The target is an archaeal ParE, the toxin of the type II toxin-antitoxin system parDE, and the binder is a nanobody.

Target sequence: MAYGLEFSEEAVIQLERIDKTTTKRILKKIESVMSDPQNFFKRLSGRPEYKLRVGAYRIIADIDDSEKKVFIRTVGNRKNIYGKL

Starting nanobody: QVQLQESGGGLVQAGGSLRLSCAASGNTDDLLLMGWYRQAPGKEREFVAAILSSKYTMYADSVKGRFTISRDNAKNTVYLQMNSLKPEDTAVYYCASIDDGYWGQGTQVTVSS

The predicted pose of the binder on its target:
Amino acid sequence: MAYGLEFSEEAVIQLERIDKTTTKRILKKIESVMSDPQNFFKRLSGRPEYKLRVGAYRIIADIDDSEKKVFIRTVGNRKNIYGKL
Amino acid sequence: QVQLQESGGGLVQAGGSLRLSCAASGNTDDLLLMGWYRQAPGKEREFVAAILSSKYTMYADSVKGRFTISRDNAKNTVYLQMNSLKPEDTAVYYCASIDDGYWGQGTQVTVSS
């Protein structure tokens, strides 16, 4: 029922650099949407990836509905995230 | 303040298994994301595996299917079961509280051919 959740190595490194209160908010939000990730993640215009917003941060992911998997690619501040894509 | 102490490292032949443990002590309330990293000589530290207090797990591609992370929240202990070990797995393995930034001292794992 709930989707599986995986993180890229880059995303884990990015979470290490974020303050602990914000990191906990990000992780709890990601967990909260795993039963229905397509309802909360929004597709990026002109790209196959999806975005979830948590305050000033953006979580970029691949979502595979056939395998029921969410793969977190990057986590970053909204001002920095587009330079990394 | 949290202290992390790894144990279980050692020398093992290729194809063998080891189980690492990481005991957390001190102010261990709210340890959300715990994990393992490793660093081989001359290489950058790399992510191995992580586990949330809710038990969601995360693995690097290089260890998926061979390594299993688990945790006992009551004991504040995280485990890494390493199977089908390869010489490429030789490294110092570090336990970490990823969301809080605490690190252990590391435990050596050496896989001989």
């Amino acid at each position: 029922m709930a989707y599986g959740l995986e993180f890229s190595e880059e995303a884990v490194i990015q979470l290490e650099r974020i303050d602990k209160t914000t990191t906990k908010r990000i992780l709890k939000k990601i967990e909260s949407v795993m039963s229905d990730p397509q309802n909360f993640f929004k597709r990026l215009s002109g790209r196959p990836e999806y975005k979830l917003r948590v305050g000033a941060y953006r979580i970029i992911a691949d979502i595979d509905d056939s395998e029921k998997k969410v793969f977190i690619r990057t986590v970053g501040n909204r001002k920095n995230i587009y330079g990394k894509l | 303040q949290v202290q992390l102490q790894e144990s279980g490292g050692g020398l093992v032949q290729a194809g063998g298994s080891l189980r690492l443990s990481c005991a957390a002590s001190g102010n261990t309330d709210d340890l959300l994301l715990m994990g393992w990293y490793r660093q081989a000589p001359g290489k950058e530290r790399e992510f191995v595996a992580a586990i949330l207090s809710s038990k969601y797990t995360m693995y690097a591609d290089s260890v998926k299917g061979r390594f299993t992370i688990s945790r006992d929240n009551a004991k504040n202990t995280v485990y890494l079961q390493m199977n089908s070990l390869k010489p490429e797995d030789t490294a110092v393995y570090y336990c970490a509280s990823i969301d809080d930034g605490y690190w252990g001292q590391g435990t050596q794992v050496t896989v001989s051919s």

Numbering runs sequentially along each chain, without an antibody scheme. The site spans a strand of the target, Gly4 to Phe7, and helical surface where hydrophobic Val12 and Leu27 lie among charged Glu16, Lys24, Lys28 and Glu31. All structures and binding effects described here are computed, and none is measured.

## Mutant 1: Met58→Ser

Met58→Ser, in CDR2, leaves the score essentially unchanged. Methionine rests against the target's Phe7, and serine keeps that contact while adding a hydrogen bond to the Phe7 backbone. The bond may offset the smaller hydrophobic surface. The starting design remains the parent sequence.

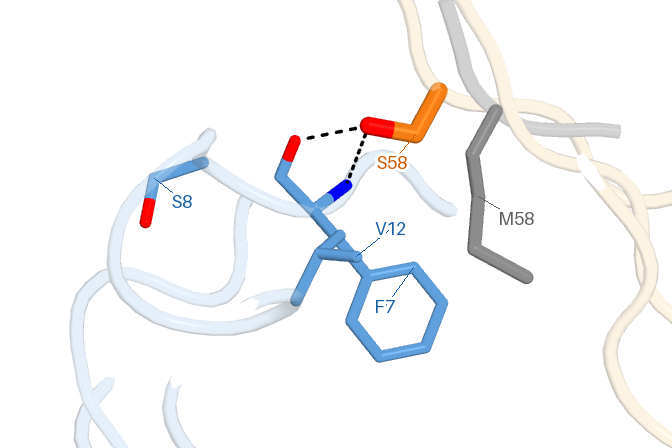
Met58→Ser beside the target's Phe7, Ser8 and Val12, with the old side chain gray, the new one orange and target residues blue. These views use one predicted model apiece and draw its polar contacts as dashes; the text counts only contacts that most of the models share.

## Mutant 2: Met58→Tyr

Met58→Tyr is disfavored by the calculation. Methionine lies against the target's Phe7, but the tyrosine mutant cannot be placed reliably. A rigid ring may need more room than this spot offers.

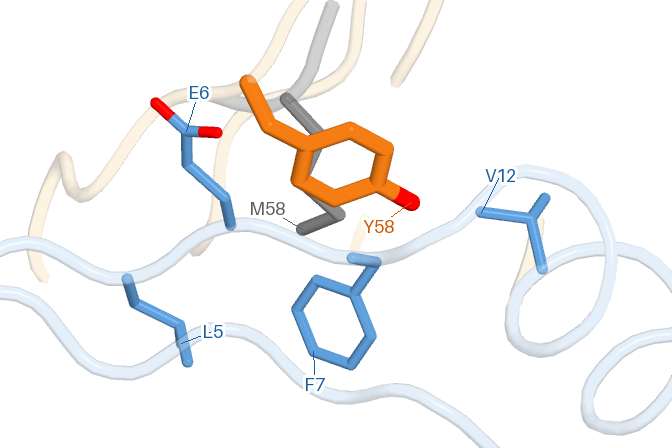
Met58→Tyr with the target's Leu5, Glu6, Phe7 and Val12.

## Mutant 3: Thr57→Met

With Thr57→Met, predicted binding stays about level. Both side chains only graze the target's Leu5, so the extra length at this CDR2 position finds no new partner. Threonine stays.

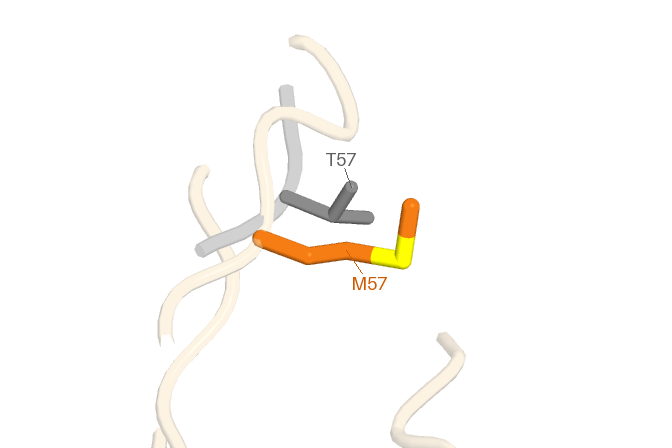
Thr57→Met, with no target residue near enough to be drawn.

## Mutant 4: Met58→Trp

Met58→Trp gives a poorer predicted binder. In place of methionine's contact with the target's Phe7, there is no dependable arrangement to inspect. Taken with tyrosine, this suggests that large aromatics fit badly beside the strand.

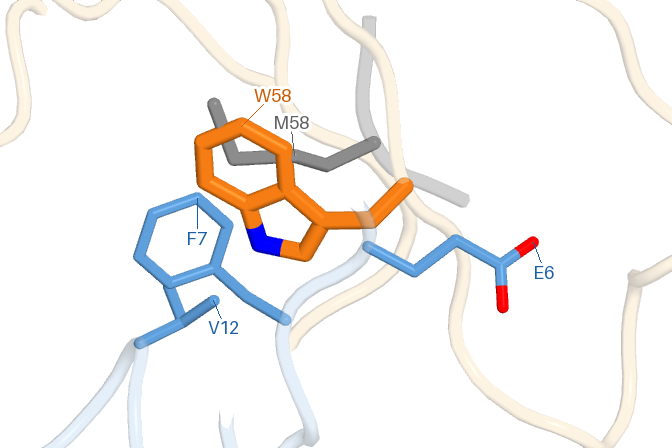
Met58→Trp near the target's Glu6, Phe7 and Val12.

## Mutant 5: Leu52→Lys

The Leu52→Lys mutant is inferior by the score. This CDR2 leucine sits against the target's Leu27 and Glu31. Lysine could in principle pair with the glutamate, but its complex is uncertain, perhaps because a charge is costly next to Leu27.

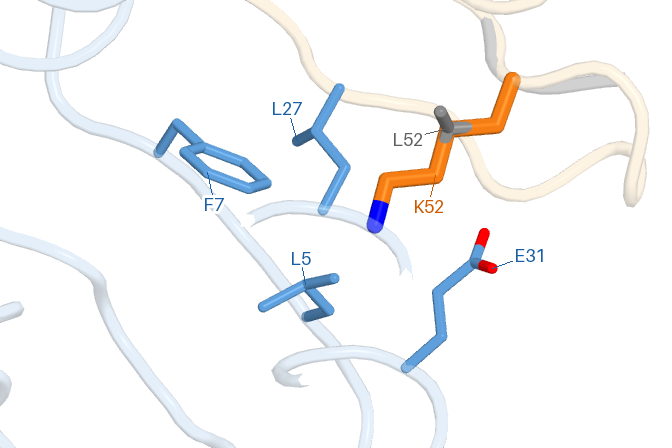
Leu52→Lys, overlaid on the earlier design's pose, with the target's Leu5, Phe7, Leu27 and Glu31.

## Mutant 6: Leu32→Gly

Leu32→Gly, in CDR1, is computed to be unfavorable. Leucine covers the target's Lys24 and Leu27, whereas the glycine mutant has no well-defined binding mode. Removing the side chain probably costs that packing and may loosen the loop.

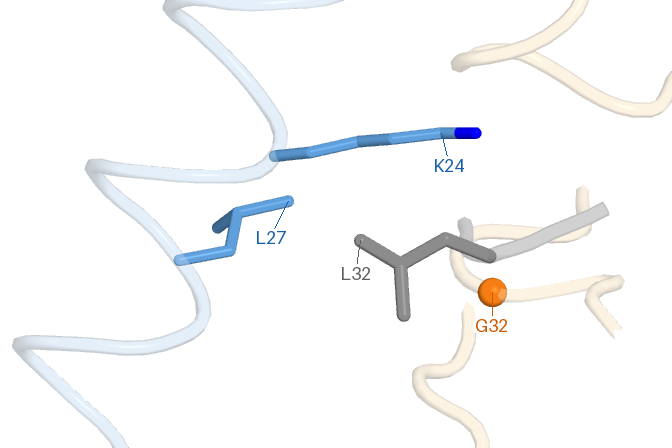
Leu32→Gly opposite the target's Lys24 and Leu27.

## Mutant 7: Ser53→Asn

Ser53→Asn is favored by the calculation. This CDR2 serine makes no lasting contact, while the longer asparagine hydrogen-bonds to the target's Glu31, a natural partner for an amide donor. The binder's Ser54 gives up its own bond to Glu31, and Leu52 loses touch with it, so the gain may reflect a better-placed donor. This mutant becomes the parent sequence.

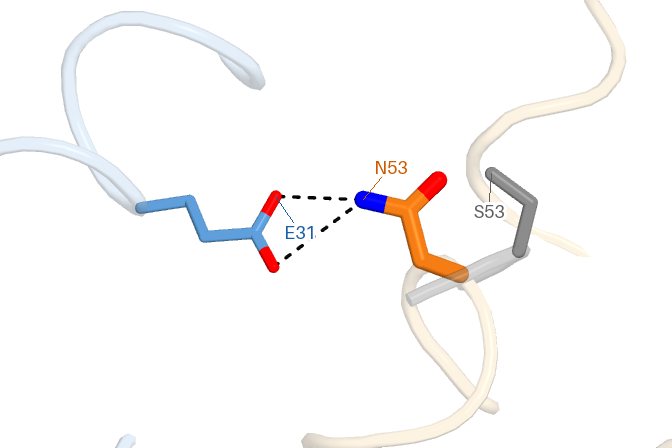
Ser53→Asn and the target's Glu31.

## Mutant 8: Asn53→Gln

Asn53→Gln makes a poorer predicted binder. Glutamine does not hold asparagine's bond to the target's Glu31, which returns to the binder's Ser54 and Leu52. The binder's Asp30 also loses a salt bridge to the target's Lys28. The amide is the same, so the extra methylene presumably misplaces it.

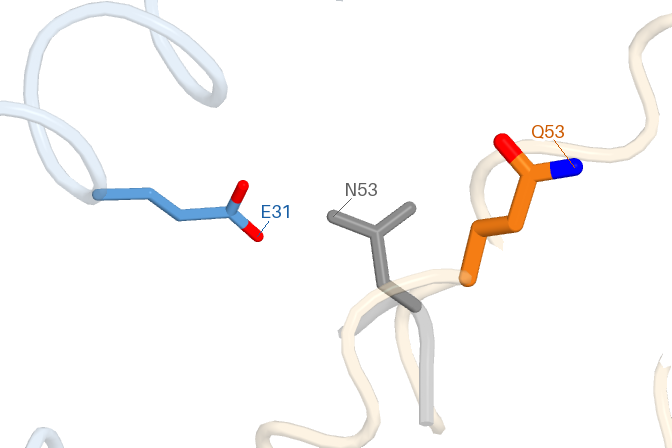
Asn53→Gln alongside the target's Glu31.

## Mutant 9: Leu32→Ile

The calculation disfavors Leu32→Ile. In the parent sequence, leucine nestles against the target's Lys24, Leu27 and Lys28, but with isoleucine the model of the complex is unreliable. The two are equal in size and similarly hydrophobic, which points to shape as the likely issue.

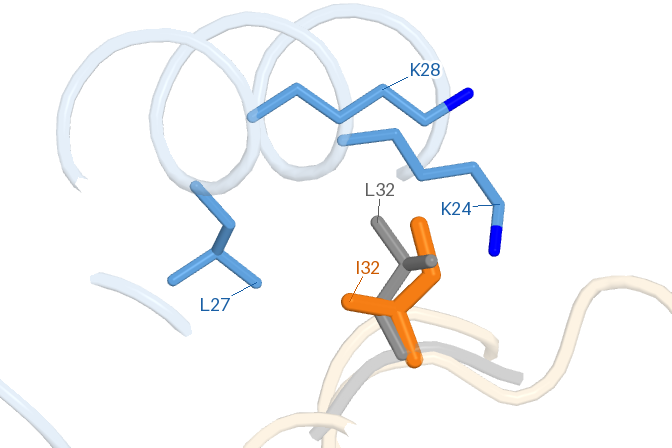
Leu32→Ile with the target's Lys24, Leu27 and Lys28.

## Mutant 10: Asp100→Asn

Asp100→Asn, in CDR3, is superior by the score. A salt bridge to the target's Lys24 becomes a neutral hydrogen bond. The binder's Asp30 and Asp99 already engage that lysine, so removing another nearby carboxylate may ease repulsion. Farther away, the binder's Met58 gains contact with the target's Val12, and its Lys64 loses a salt bridge to the target's Glu6. The edit joins Asn53 in the parent sequence.

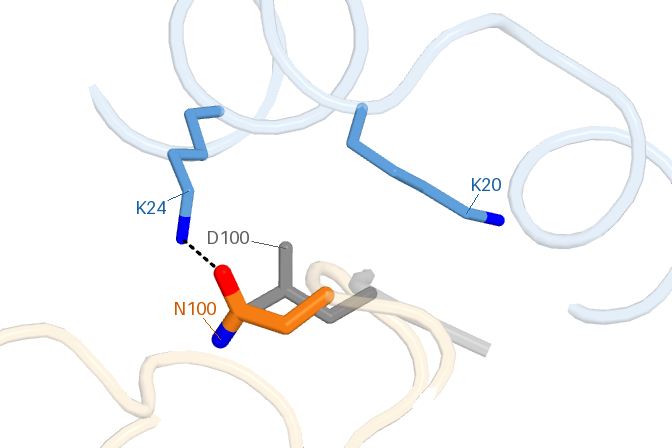
Asp100→Asn near the target's Lys20 and Lys24.

## Mutant 11: Asn100→Gln

Asn100→Gln is computed to be unfavorable. Glutamine leans on the target's Lys20 instead of bonding to Lys24, and the binder's Asp30 loses its packing and backbone hydrogen bond with Lys24 too. The binder's Met58 shifts from the target's Val12 to Glu6, and the Lys64 salt bridge returns. Those changes apparently cannot make up for the looser hold on Lys24.

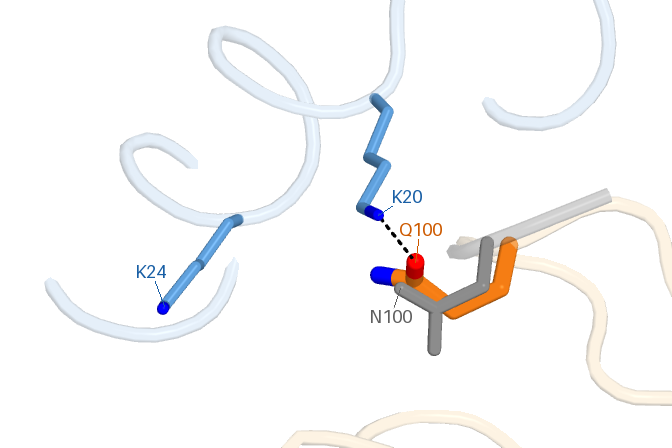
Asn100→Gln with the target's Lys20 and Lys24.

## Mutant 12: Tyr56→Arg

Tyr56→Arg, in CDR2, is roughly neutral in the calculation. Tyrosine lies over the target's Gly4, Leu5 and Glu31. Arginine keeps Leu5, reaches Met34, bonds to the Tyr3 backbone and forms a salt bridge with Glu31, while the hydrogen bond to Glu31 passes from the binder's Asn53 to Ser54. Gains and losses seem to cancel, and tyrosine is retained.

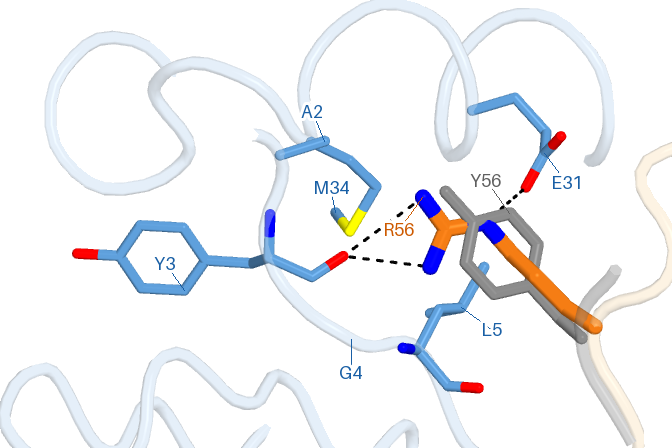
Tyr56→Arg among target residues including Tyr3, Leu5, Glu31 and Met34.

## Mutant 13: Asn53→Ser

The reversion Asn53→Ser makes little difference to the score. Serine drops the bond to the target's Glu31, and the binder's Ser54 picks it up. The binder's Tyr56 trades Glu31 for a bond to the target's Tyr3 backbone, and its Phe47 leaves the target's Glu9. Asparagine is kept, but its earlier advantage is not evident with Asn100 present, and the contacts do not say why.

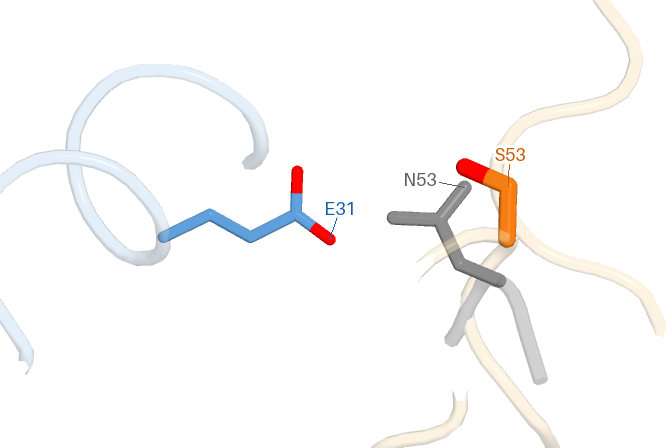
Asn53→Ser facing the target's Glu31.

## Mutant 14: Met58→Ser

Met58→Ser, now alongside Asn53 + Asn100, gives a far better predicted binder. Methionine touches the target's Phe7 and Val12, while serine keeps Phe7 and hydrogen-bonds to its backbone. The binder's Lys64 regains its salt bridge to the target's Glu6, and a like-charge approach between the binder's Asp61 and the target's Glu9 disappears.

The same backbone bond brought no net gain in the starting design, where the Lys64 bridge was intact. The benefit therefore seems to depend on context, perhaps on how the smaller side chain lets the neighboring framework settle. Ser58 enters the parent sequence.

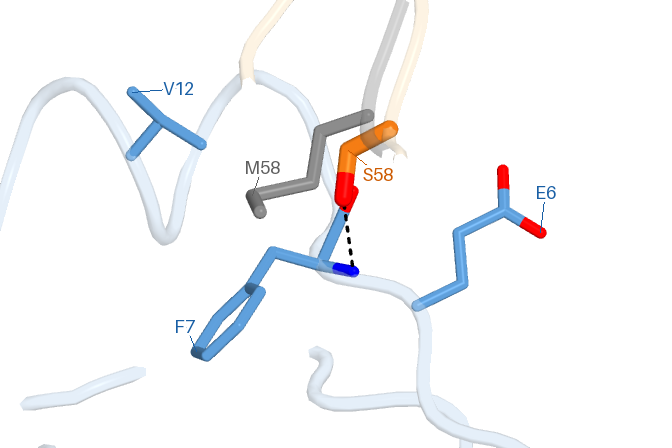
Met58→Ser with the target's Glu6, Phe7 and Val12.

## Mutant 15: Leu32→Phe

Leu32→Phe is inferior by the score. The ring still meets the target's Lys24 and Lys28 but misses Leu27, and a backbone hydrogen bond with Lys24 moves from the binder's Asp30 to Asp99. As with glycine and isoleucine, the likely problem is losing leucine's particular fit against the helix.

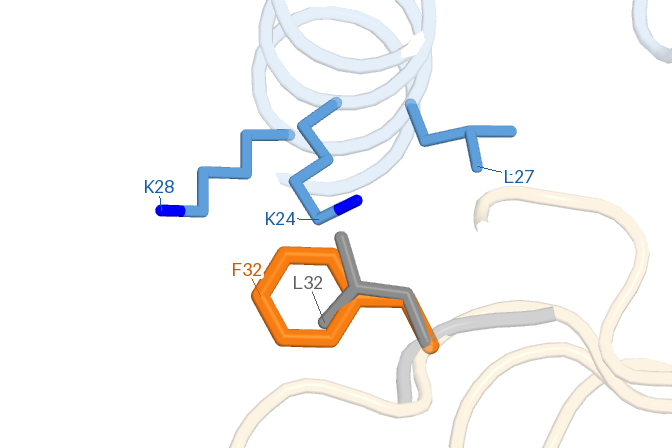
Leu32→Phe against the target's Lys24, Leu27 and Lys28.

## Mutant 16: Thr57→Tyr

Thr57→Tyr is strongly disfavored by the calculation. Threonine brushes the target's Leu5 and Glu6, tyrosine adds only a faint touch on Phe7, and the binder's Tyr56 loses contact with the target's Gly4. These small changes hardly explain so large a drop. The ring may disturb CDR2 in a way that flexible methionine did not.

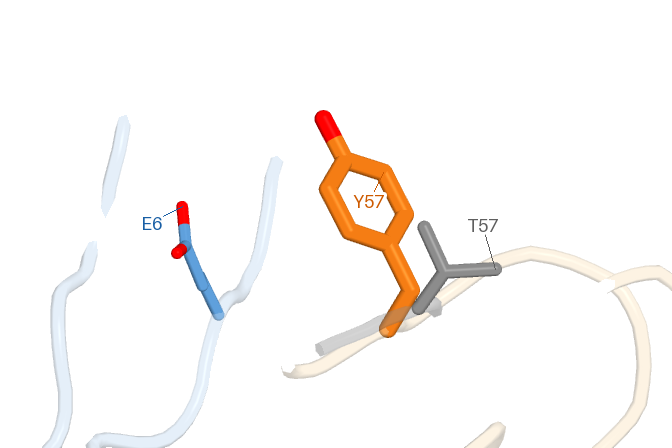
Thr57→Tyr beside the target's Glu6.

## What the target wants

The best design is mutant 14, carrying Ser53→Asn + Met58→Ser + Asp100→Asn. It is a far better predicted binder than the start, and its interface is modelled with confidence.

Final sequence: QVQLQESGGGLVQAGGSLRLSCAASGNTDDLLLMGWYRQAPGKEREFVAAILNSKYTSYADSVKGRFTISRDNAKNTVYLQMNSLKPEDTAVYYCASIDNGYWGQGTQVTVSS

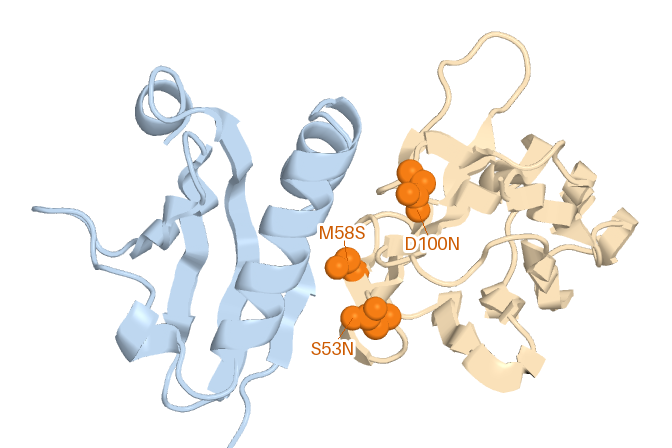
The whole final complex, with the target pale blue, the binder pale orange and side chains that differ from the start as orange spheres.

The predictions favor leucines at binder positions 32 and 52, which join Leu33 around the target's Leu27. Along the target's strand, they favor a small hydrogen-bonding serine at 58 for the Phe7 backbone, at least with both asparagines present. Position 56 accepts tyrosine or arginine over the target's Leu5.

At the target's Lys24, the binder's Asp30 and Asp99 supply the charge, and neutral asparagine is preferred at 100. The target's Glu31 takes a short donor, either Asn53 or Ser54 of the binder. Untested but present in the model are the binder's Tyr37 and Ile98 at the target's Glu16, Phe47 at Glu9 and Val12, and Lys64 at Glu6.

The calculations argue against the bulky aromatics tried at binder positions 57 and 58, lysine at 52, glycine, isoleucine or phenylalanine at 32, and lengthening asparagine to glutamine at 53 or 100.